Engineer: The target is YfnB, a putative HAD-hydrolase from Bacilli, and the site is a patch of helices with an adjoining loop and strand. The binder is a 116-residue nanobody.

Target sequence: MKRYRTLLFDVDDTILDFQAAEALALRLLFEDQNIPLTNDMKAQYKTINQGLWRAFEEGKMTRDEVVNTRFSALLKEYGYEADGALLEQKYRRFLEEGHQLIDGAFDLISNLQQQFDLYIVTNGVSHTQYKRLRDSGLFPFFKDIFVSEDTGFQKPMKEYFNYVFERIPQFSAEHTLIIGDSLTADIKGGQLAGLDTCWMNPDMKPNVPEIIPTYEIRKLEELYHILNIENTVSC

Starting nanobody: QLQLVESGGGLVQAGGSMRLSCAASGSIFNKLMGWHRQAPGKQRELVAAIIYDFPFYDDSVKGRFTISRDNTKNTVYLQMNSLKVEDTAVYYCARQFGGSGDADYWGQGTQVTVSS

Structure prediction before any mutation:
């Protein structure tokens, strides 16, 4: 008897390797702009970008504000004047080509769809997430794909999860597991929505007292034990 | 309320081509649209889907069928080439949720018959 029937998967750094896609897209953008991309700039970009996406999660910024200001904000610190919206357009084109899978993701998802109803729950830009899901080969395994841009809300907002639940046939929170890498979006959001939560934490980041996941994994294959199923991938 | 109306079906000889159209009563921008088919005695199955300009195809039709869309006309197309008798079915347009084939709006269907 299976505990769960419904699995909500985050995309970035859960089943698709966003760090790899981001690193390549940043390199290509800075090459296009003839600006040396230093390690200091990479670190500062991550700080700026994470802060802006955190403000988006809290409802303090729109998605358009995040993506159109991050590059101009970064480059201003290094003495460059830049059109943030134009840089975002170029960066987006590079980013959309990144569809690298997290280790074991394809085999896991293809096995799980045989026994579970799989859904995507992701913050971000609809066009980008659909292209990366299609190009990675994961698209056909999911019953629905809930990108924040398409819903008008975002993780961890209650309204985002209500939108999702209303669109899952015969939804049952007690039989639903959310899997994601973000404590503030996926785990906090899932807890507030009454779901069991699985934190994908390969880097062994410390958790925080207010956000305690139901499960914590370092590799996607650990989900087989949590879901009490056999790994059916041949060879 | 979204309405979907298929057209373009009919009788065609094996090896031939046919183009189906699906006119939507509202905007299909950023909507996942699909073509499904149901052969006699079989379950309805997804054939192709498209969101933005990103198509997906079932393996049975790859290289033979092309899905496309015209957002200014709110219309989805299915160009079917190298048709086989096995392609005989009622073809339905749908607005689907995801890649596995569930949908909230369906057209009435158009018959495609491939003769040997």
């Amino acid at each position: 008897m299976k505990r769960y029937r419904t699995l909500l998967f985050d995309v970035d750094d859960t089943i698709l390797d966003f760090q790899a896609a981001e690193a390549l897209a940043l390199r290509l953008l800075f090459e296009d702009q003839n600006i040396p991309l230093t390690n200091d700039m990479k670190a500062q970009y991550k700080t700026i970008n994470q802060g802006l996406w955190r403000a988006f999660e809290e409802g303090k910024m729109t998605r358009d504000e995040v993506v159109n200001t991050r590059f101009s904000a970064l480059l201003k610190e290094y003495g460059y004047e830049a059109d943030g919206a134009l840089l975002e357009q170029k960066y987006r084109r590079f980013l959309e080509e990144g569809h690298q899978l997290i280790d074991g993701a394809f085999d896991l998802i293809s096995n799980l769809q045989q026994q579970f109803d799989l859904y995507i729950v992701t913050n971000g830009v609809s066009h980008t997430q659909y292209k990366r899901l299609r190009d990675s080969g994961l698209f056909p395994f999911f019953k629905d794909i809930f990108v924040s841009e398409d819903t008008g809300f975002q993780k961890p907002m209650k309204e985002y999860f209500n939108y999702v639940f209303e669109r899952i046939p015969q939804f049952s929170a007690e039989h639903t597991l959310i899997i994601g890498d973000s404590l503030t979006a996926d785990i906090k959001g899932g807890q507030l929505a009454g779901l069991d939560t699985c934190w994908m934490n390969p880097d062994m980041k410390p958790n925080v007292p207010e956000i305690i996941p139901t499960y914590e994994i370092r590799k996607l294959e650990e989900l087989y034990h949590i879901l009490n199923i056999e790994n059916t991938v041949s060879c | 309320q979204l309405q979907l109306v298929e057209s373009g079906g009919g009788l065609v000889q094996a090896g031939g081509s046919m183009r189906l159209s699906c006119a939507a009563s509202g905007s299909i921008f950023n909507k996942l649209m699909g073509w499904h088919r149901q052969a006699p005695g079989k379950q309805r199955e997804l054939v192709a889907a498209i969101i933005y300009d990103f198509p997906f195809y079932d393996d049975s039709v790859k290289g033979r069928f092309t899905i496309s869309r015209d957002n200014t006309k709110n219309t989805v197309y299915l160009q079917m080439n190298s048709l086989k008798v096995e392609d005989t079915a009622v073809y339905y347009c749908a607005r689907q949720f995801g890649g596995s084939g569930d949908a909230d709006y369906w057209g009435q269907g158009t018959q495609v018959t491939v003769s040997s």

Analyst: Every structure and binding outcome here is computed rather than measured. Numbering runs sequentially along each chain, without an antibody scheme. Each mutant is made from the incumbent, the best design so far.

Engineer: Binder Leu32, in CDR1, rests against target Phe139. What does L32M do to the strength of the complex?

Analyst: It is predicted to weaken it greatly. Methionine still meets Phe139, but binder Phe56 loses touch with target Pro140. Branched leucine may support this hydrophobic patch better than a flexible chain does.

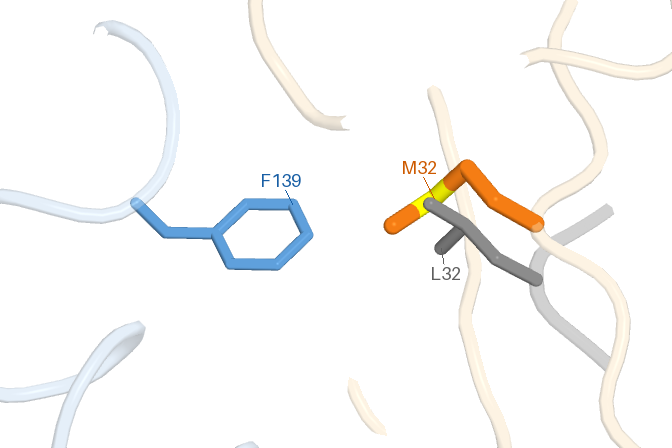
L32M beside target Phe139, with the old side chain gray, the new one orange and target residues blue. These views use one predicted model apiece and draw its polar contacts as dashes; the text goes by what most predictions agree on, which may be fewer bonds.

Engineer: In CDR3, binder Ser100 touches target Lys143 and makes a main-chain hydrogen bond with target Phe142. Does S100I weaken or strengthen the grip?

Analyst: It weakens the modelled grip. Isoleucine keeps that bond and reaches target Phe139 and Pro140, but neighboring backbone bonds rearrange and binder Phe97 leaves target Asp144. Accommodating the branched side chain probably shifts the loop.

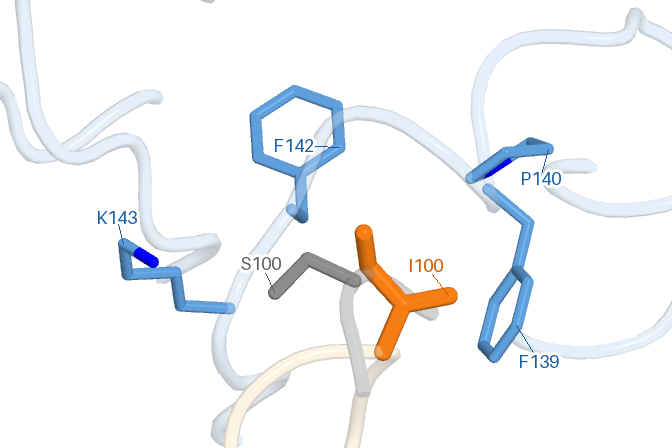
S100I with target Phe139, Pro140, Phe142 and Lys143.

Engineer: Binder Phe54, in CDR2, lies against the target's helical His127, Tyr130, Lys131 and Arg134. Is F54Y harmful or helpful?

Analyst: Harmful, by prediction. Tyrosine hydrogen-bonds to His127 but gives up the Tyr130 contact, apparently a poor trade.

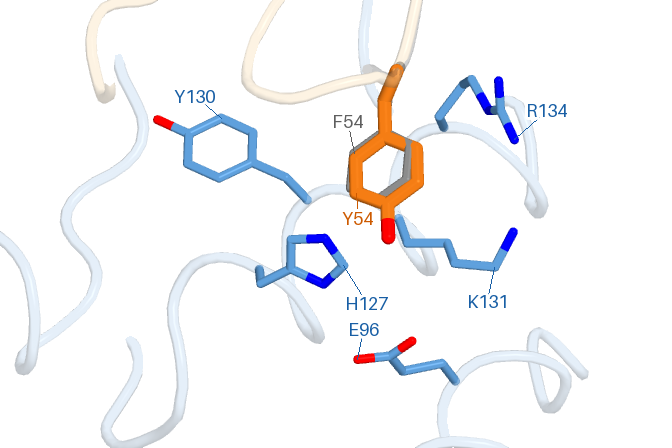
F54Y with target Glu96, His127, Tyr130, Lys131 and Arg134.

Engineer: Back at binder Ser100, beside target Phe142 and Lys143, does S100R weaken binding?

Analyst: No, predicted binding strengthens, and this mutant becomes the incumbent. Arginine preserves serine's contacts, lies along target Phe141 and Phe142, and hydrogen-bonds to the backbone of target Gln113. Its long stem likely supplies packing while its tip reaches a polar partner.

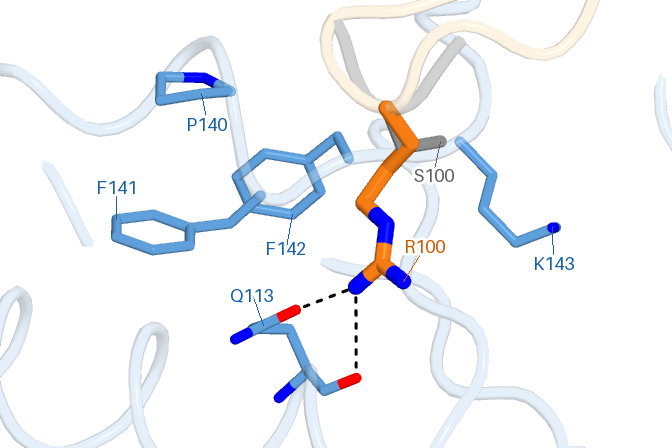
S100R with target Gln113, Phe141, Phe142 and Lys143.

Engineer: Binder Tyr52, in CDR2, sits against target Ser126 and His127, hydrogen-bonding to the serine. Tell me whether Y52N gains or loses affinity.

Analyst: It loses a great deal of predicted affinity. No reliable bound arrangement emerges, so new contacts can't be described. Asparagine is presumably too short to replace the ring and its hydroxyl.

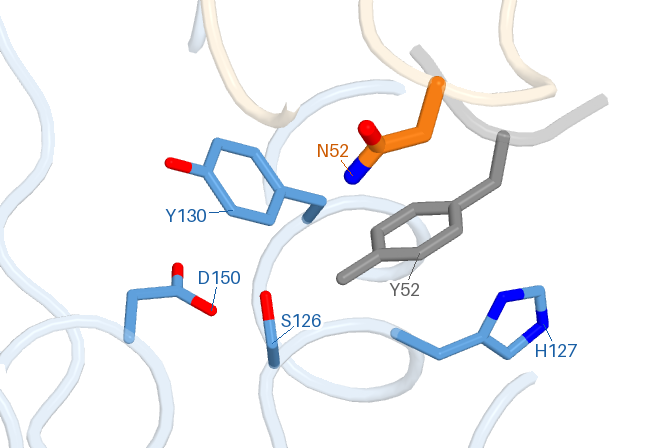
Y52N with target Ser126, His127, Tyr130 and Asp150.

Engineer: F54G removes the binder ring lying on the helix around target Tyr130. What does that do to the complex?

Analyst: It weakens it sharply in the prediction, leaving the binder's placement uncertain. Glycine offers no side chain for packing and may also loosen CDR2.

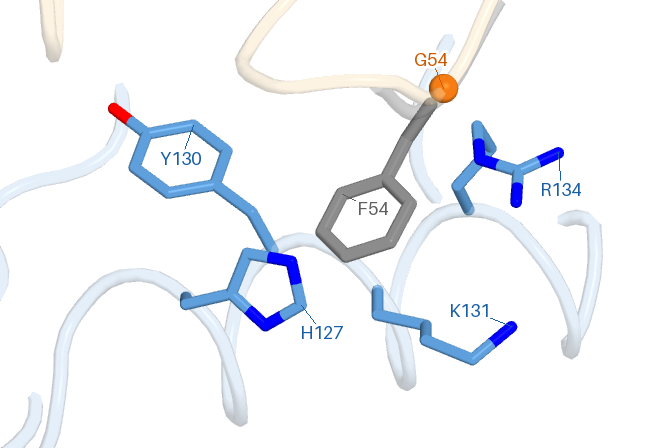
F54G with target His127, Tyr130, Lys131 and Arg134.

Engineer: Binder Arg100 contacts target Gln113, Phe141, Phe142 and Lys143. Does R100N loosen or tighten the hold?

Analyst: It is expected to loosen it. Asparagine retains only the Lys143 contact, losing even the main-chain bond to Phe142. Polarity without arginine's reach seems insufficient.

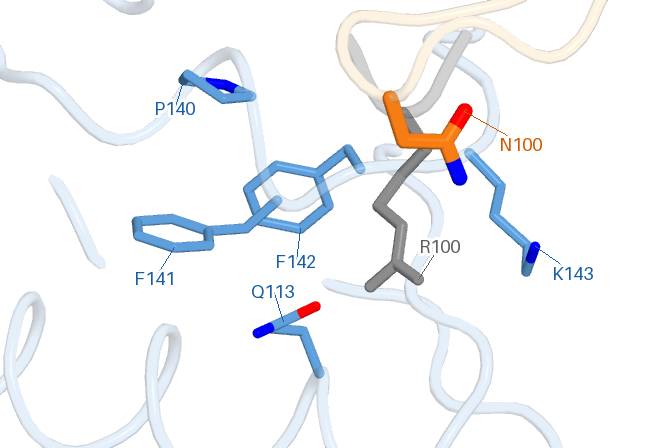
R100N with target Gln113, Phe141, Phe142 and Lys143.

Engineer: Binder Gly99, in CDR3, pairs backbone to backbone with target Phe142. Does G99I help or harm?

Analyst: It does substantial harm to computed binding. Isoleucine touches target Phe139, but binder residues 98 to 100 lose their backbone bonds to target Phe142 and Lys143, and binder Arg100 comes off target Phe141. The added bulk probably prevents the main chains from pairing.

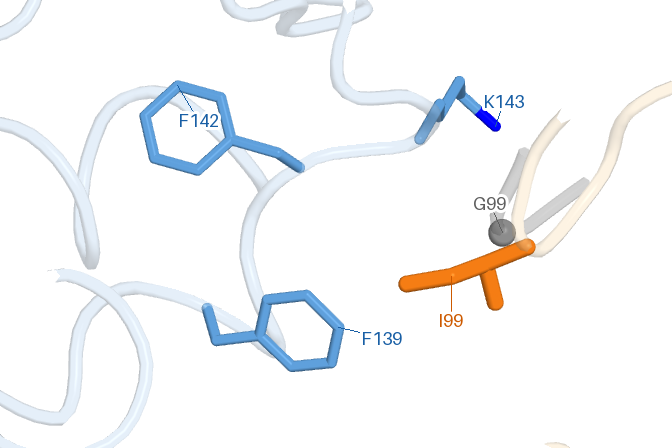
G99I, with the old binder laid onto the new pose, near target Phe139, Phe142 and Lys143.

Engineer: Next door, binder Gly98 bonds to the backbone of target Lys143. Does G98K weaken binding?

Analyst: Yes, severely, according to the prediction, which gives no trustworthy pose. A long side chain may not fit where the backbones approach so closely.

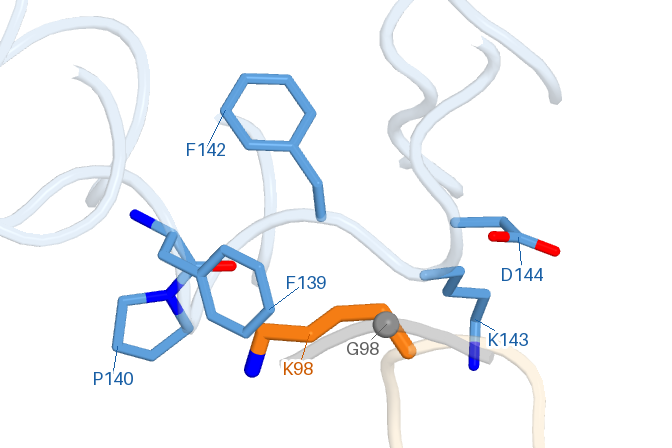
G98K with target Phe139, Pro140, Phe142, Lys143 and Asp144.

Engineer: Binder Ile51, in CDR2, leans on target Tyr130. Does the I51F mutant gain or lose affinity?

Analyst: Predicted affinity falls steeply. The binder cannot be placed with confidence, so contacts offer no explanation, though a rigid ring may be too large for isoleucine's space.

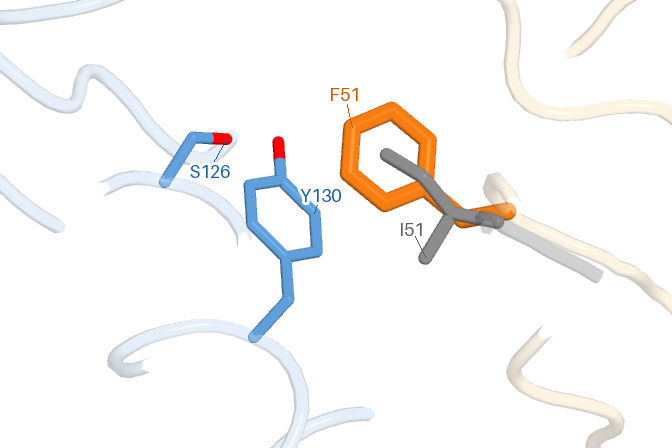
I51F with target Ser126 and Tyr130.

Engineer: Binder Phe97, in CDR3, touches Asp144 on the target's strand. What does F97K do to the strength of the complex?

Analyst: It strengthens the modelled complex and joins S100R in the incumbent. Lysine still touches Asp144 and adds a hydrogen bond to the backbone of target Arg167. A flexible, positive side chain plausibly suits this polar spot, although no salt bridge appears.

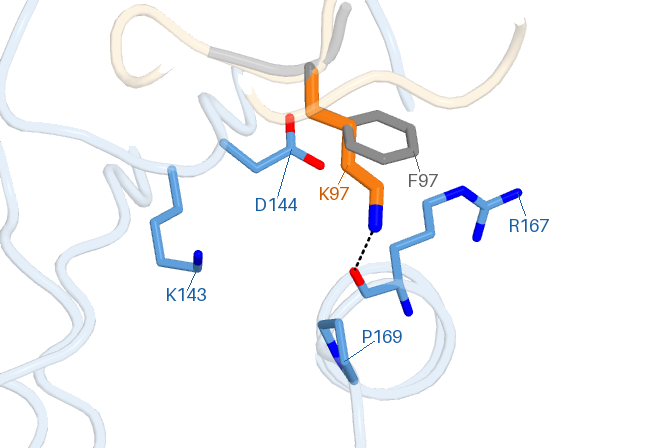
F97K with target Lys143, Asp144, Arg167 and Pro169.

Engineer: With that lysine in place, binder Gly98 still pairs with target Lys143. Does G98K weaken or strengthen the grip in this setting?

Analyst: The predicted grip is again far weaker, with no dependable pose. The repeat suggests that the difficulty lies at position 98 itself.

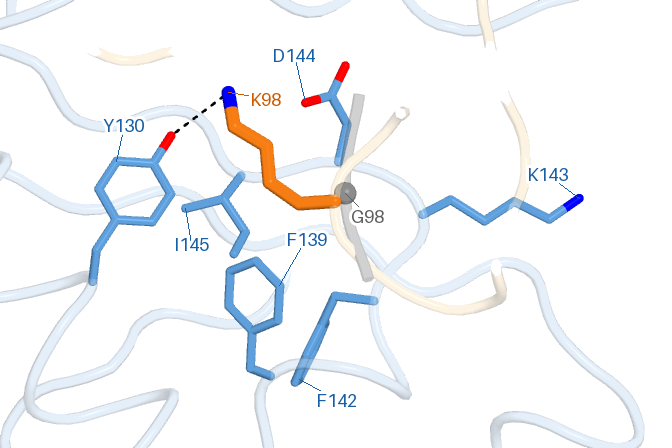
G98K in the Lys97 binder, with target Tyr130, Phe142, Lys143, Asp144 and Ile145.

Engineer: Binder Phe54 covers target His127, Tyr130, Lys131 and Arg134. Is F54L harmful or helpful?

Analyst: Helpful, the prediction says, and the substitution is carried forward. Leucine lets go of Arg134 but keeps the others, while binder Asp53 gains a hydrogen bond to His127. A smaller hydrophobic group may let CDR2 settle better against the helix.

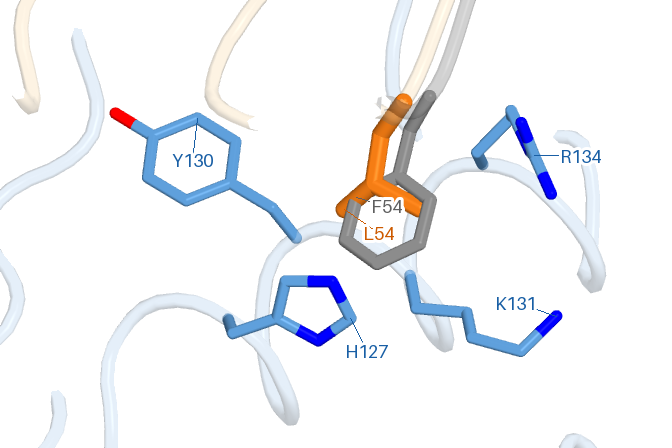
F54L with target His127, Tyr130, Lys131 and Arg134.

Engineer: Binder Leu54 now rests on target His127, Tyr130 and Lys131. Does L54I weaken binding?

Analyst: No, computed binding looks about the same, and the incumbent keeps leucine. Isoleucine holds those contacts and adds target Arg134, so either aliphatic shape seems to serve.

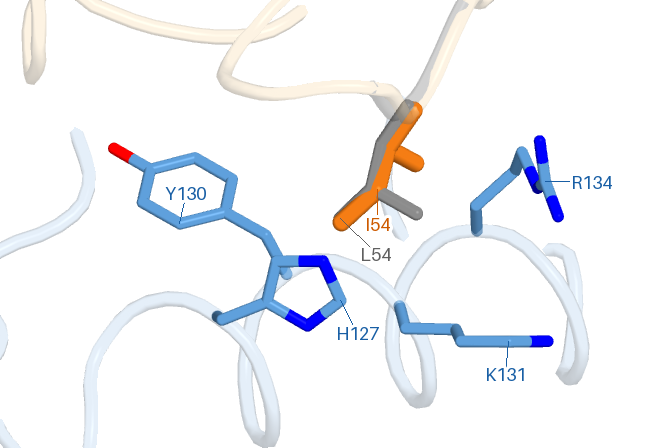
L54I with target His127, Tyr130, Lys131 and Arg134.

Engineer: From that same leucine on the target helix, tell me whether L54Y gains or loses affinity.

Analyst: It is predicted to lose affinity. Tyrosine hydrogen-bonds to target Glu96 and His127 and touches target Arg134, while binder Arg100 picks up target Pro140. Yet the contact with target Tyr130 disappears, as with F54Y, suggesting that this packing outweighs the added bonds.

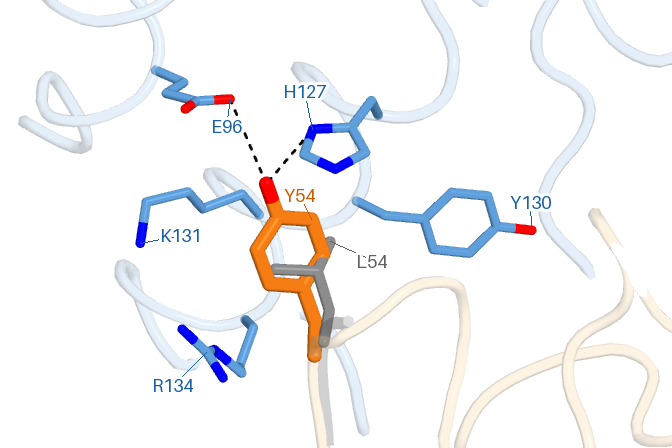
L54Y with target Glu96, His127, Tyr130, Lys131 and Arg134.

Engineer: G98S puts a small side chain on binder Gly98, the backbone partner of target Lys143. What does it do to the complex?

Analyst: The modelled complex is much weaker. Serine hydrogen-bonds to the backbone of target Phe142 and Lys143, but the main-chain pairing of binder residues 98 to 100 is gone, as is binder Lys97's bond to target Arg167. Even a small side chain appears to unseat the loop.

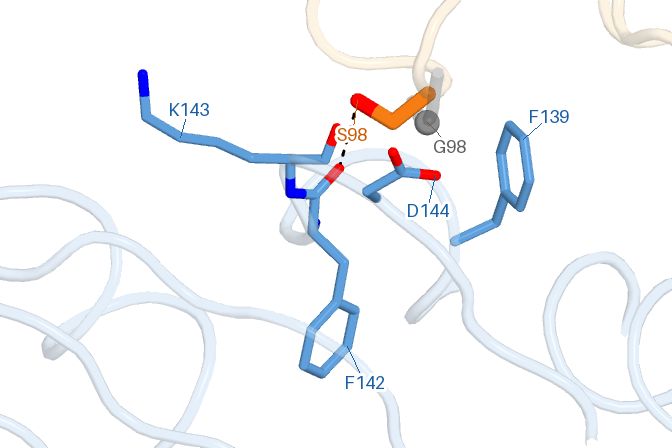
G98S with target Phe139, Phe142, Lys143 and Asp144.

Engineer: Binder Pro55, in CDR2, hydrogen-bonds through its backbone to target Arg134. Does P55Q weaken or strengthen the grip?

Analyst: Neither; the predicted grip is essentially unchanged, and proline stays. Glutamine makes the same backbone bond, which probably explains the tolerance.

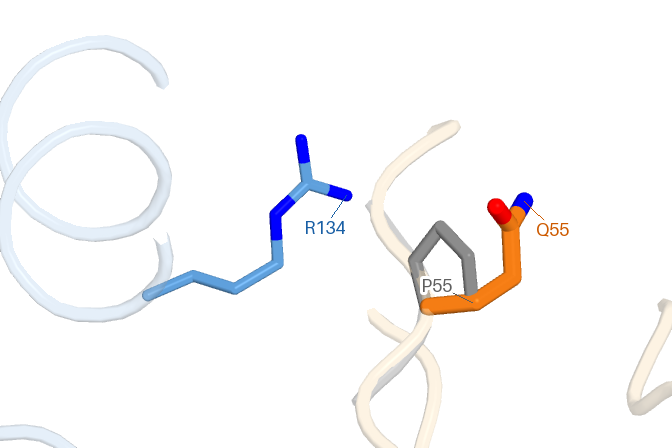
P55Q with target Arg134.

Engineer: Which design is best overall?

Analyst: The one carrying F54L, F97K and S100R. It is predicted to bind far better than the starting nanobody, and its interface is modelled with confidence.

Final sequence: QLQLVESGGGLVQAGGSMRLSCAASGSIFNKLMGWHRQAPGKQRELVAAIIYDLPFYDDSVKGRFTISRDNTKNTVYLQMNSLKVEDTAVYYCARQKGGRGDADYWGQGTQVTVSS

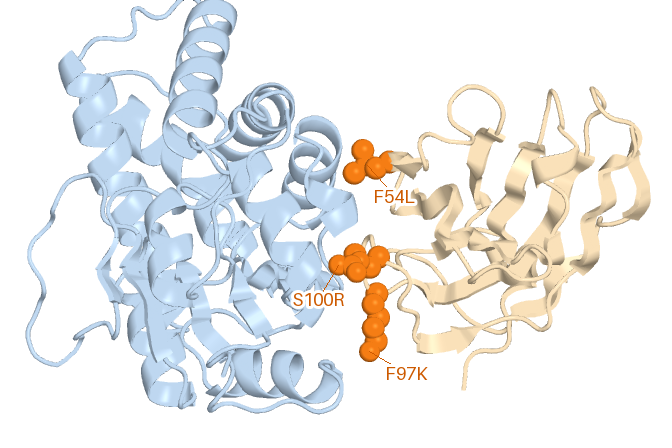
The whole final complex, with the target pale blue, the binder pale orange and the side chains changed by F54L, F97K and S100R as orange spheres.

Engineer: What does this target want from a binder?

Analyst: On the helices, the predictions favor closely fitted hydrophobic side chains. That means binder Leu32 against target Phe139, and binder Ile51 plus leucine or isoleucine at 54 against target Tyr130. Binder Tyr52 supplies both a ring and a hydrogen bond at target Ser126. Binder position 55 works through its backbone and accepts proline or glutamine.

Along the target's loop, they favor main-chain pairing with Phe142 and Lys143, with glycine at binder positions 98 and 99. Long, positive side chains do best on either side, where binder Lys97 and Arg100 reach the backbones of target Arg167 and Gln113, respectively.

They disfavor side chains on those glycines, as well as methionine at binder position 32, phenylalanine at 51, asparagine at 52, glycine or tyrosine at 54, and isoleucine or asparagine at 100. Above all, they argue against adding contacts at the expense of the backbone pairing or the packing on target Tyr130.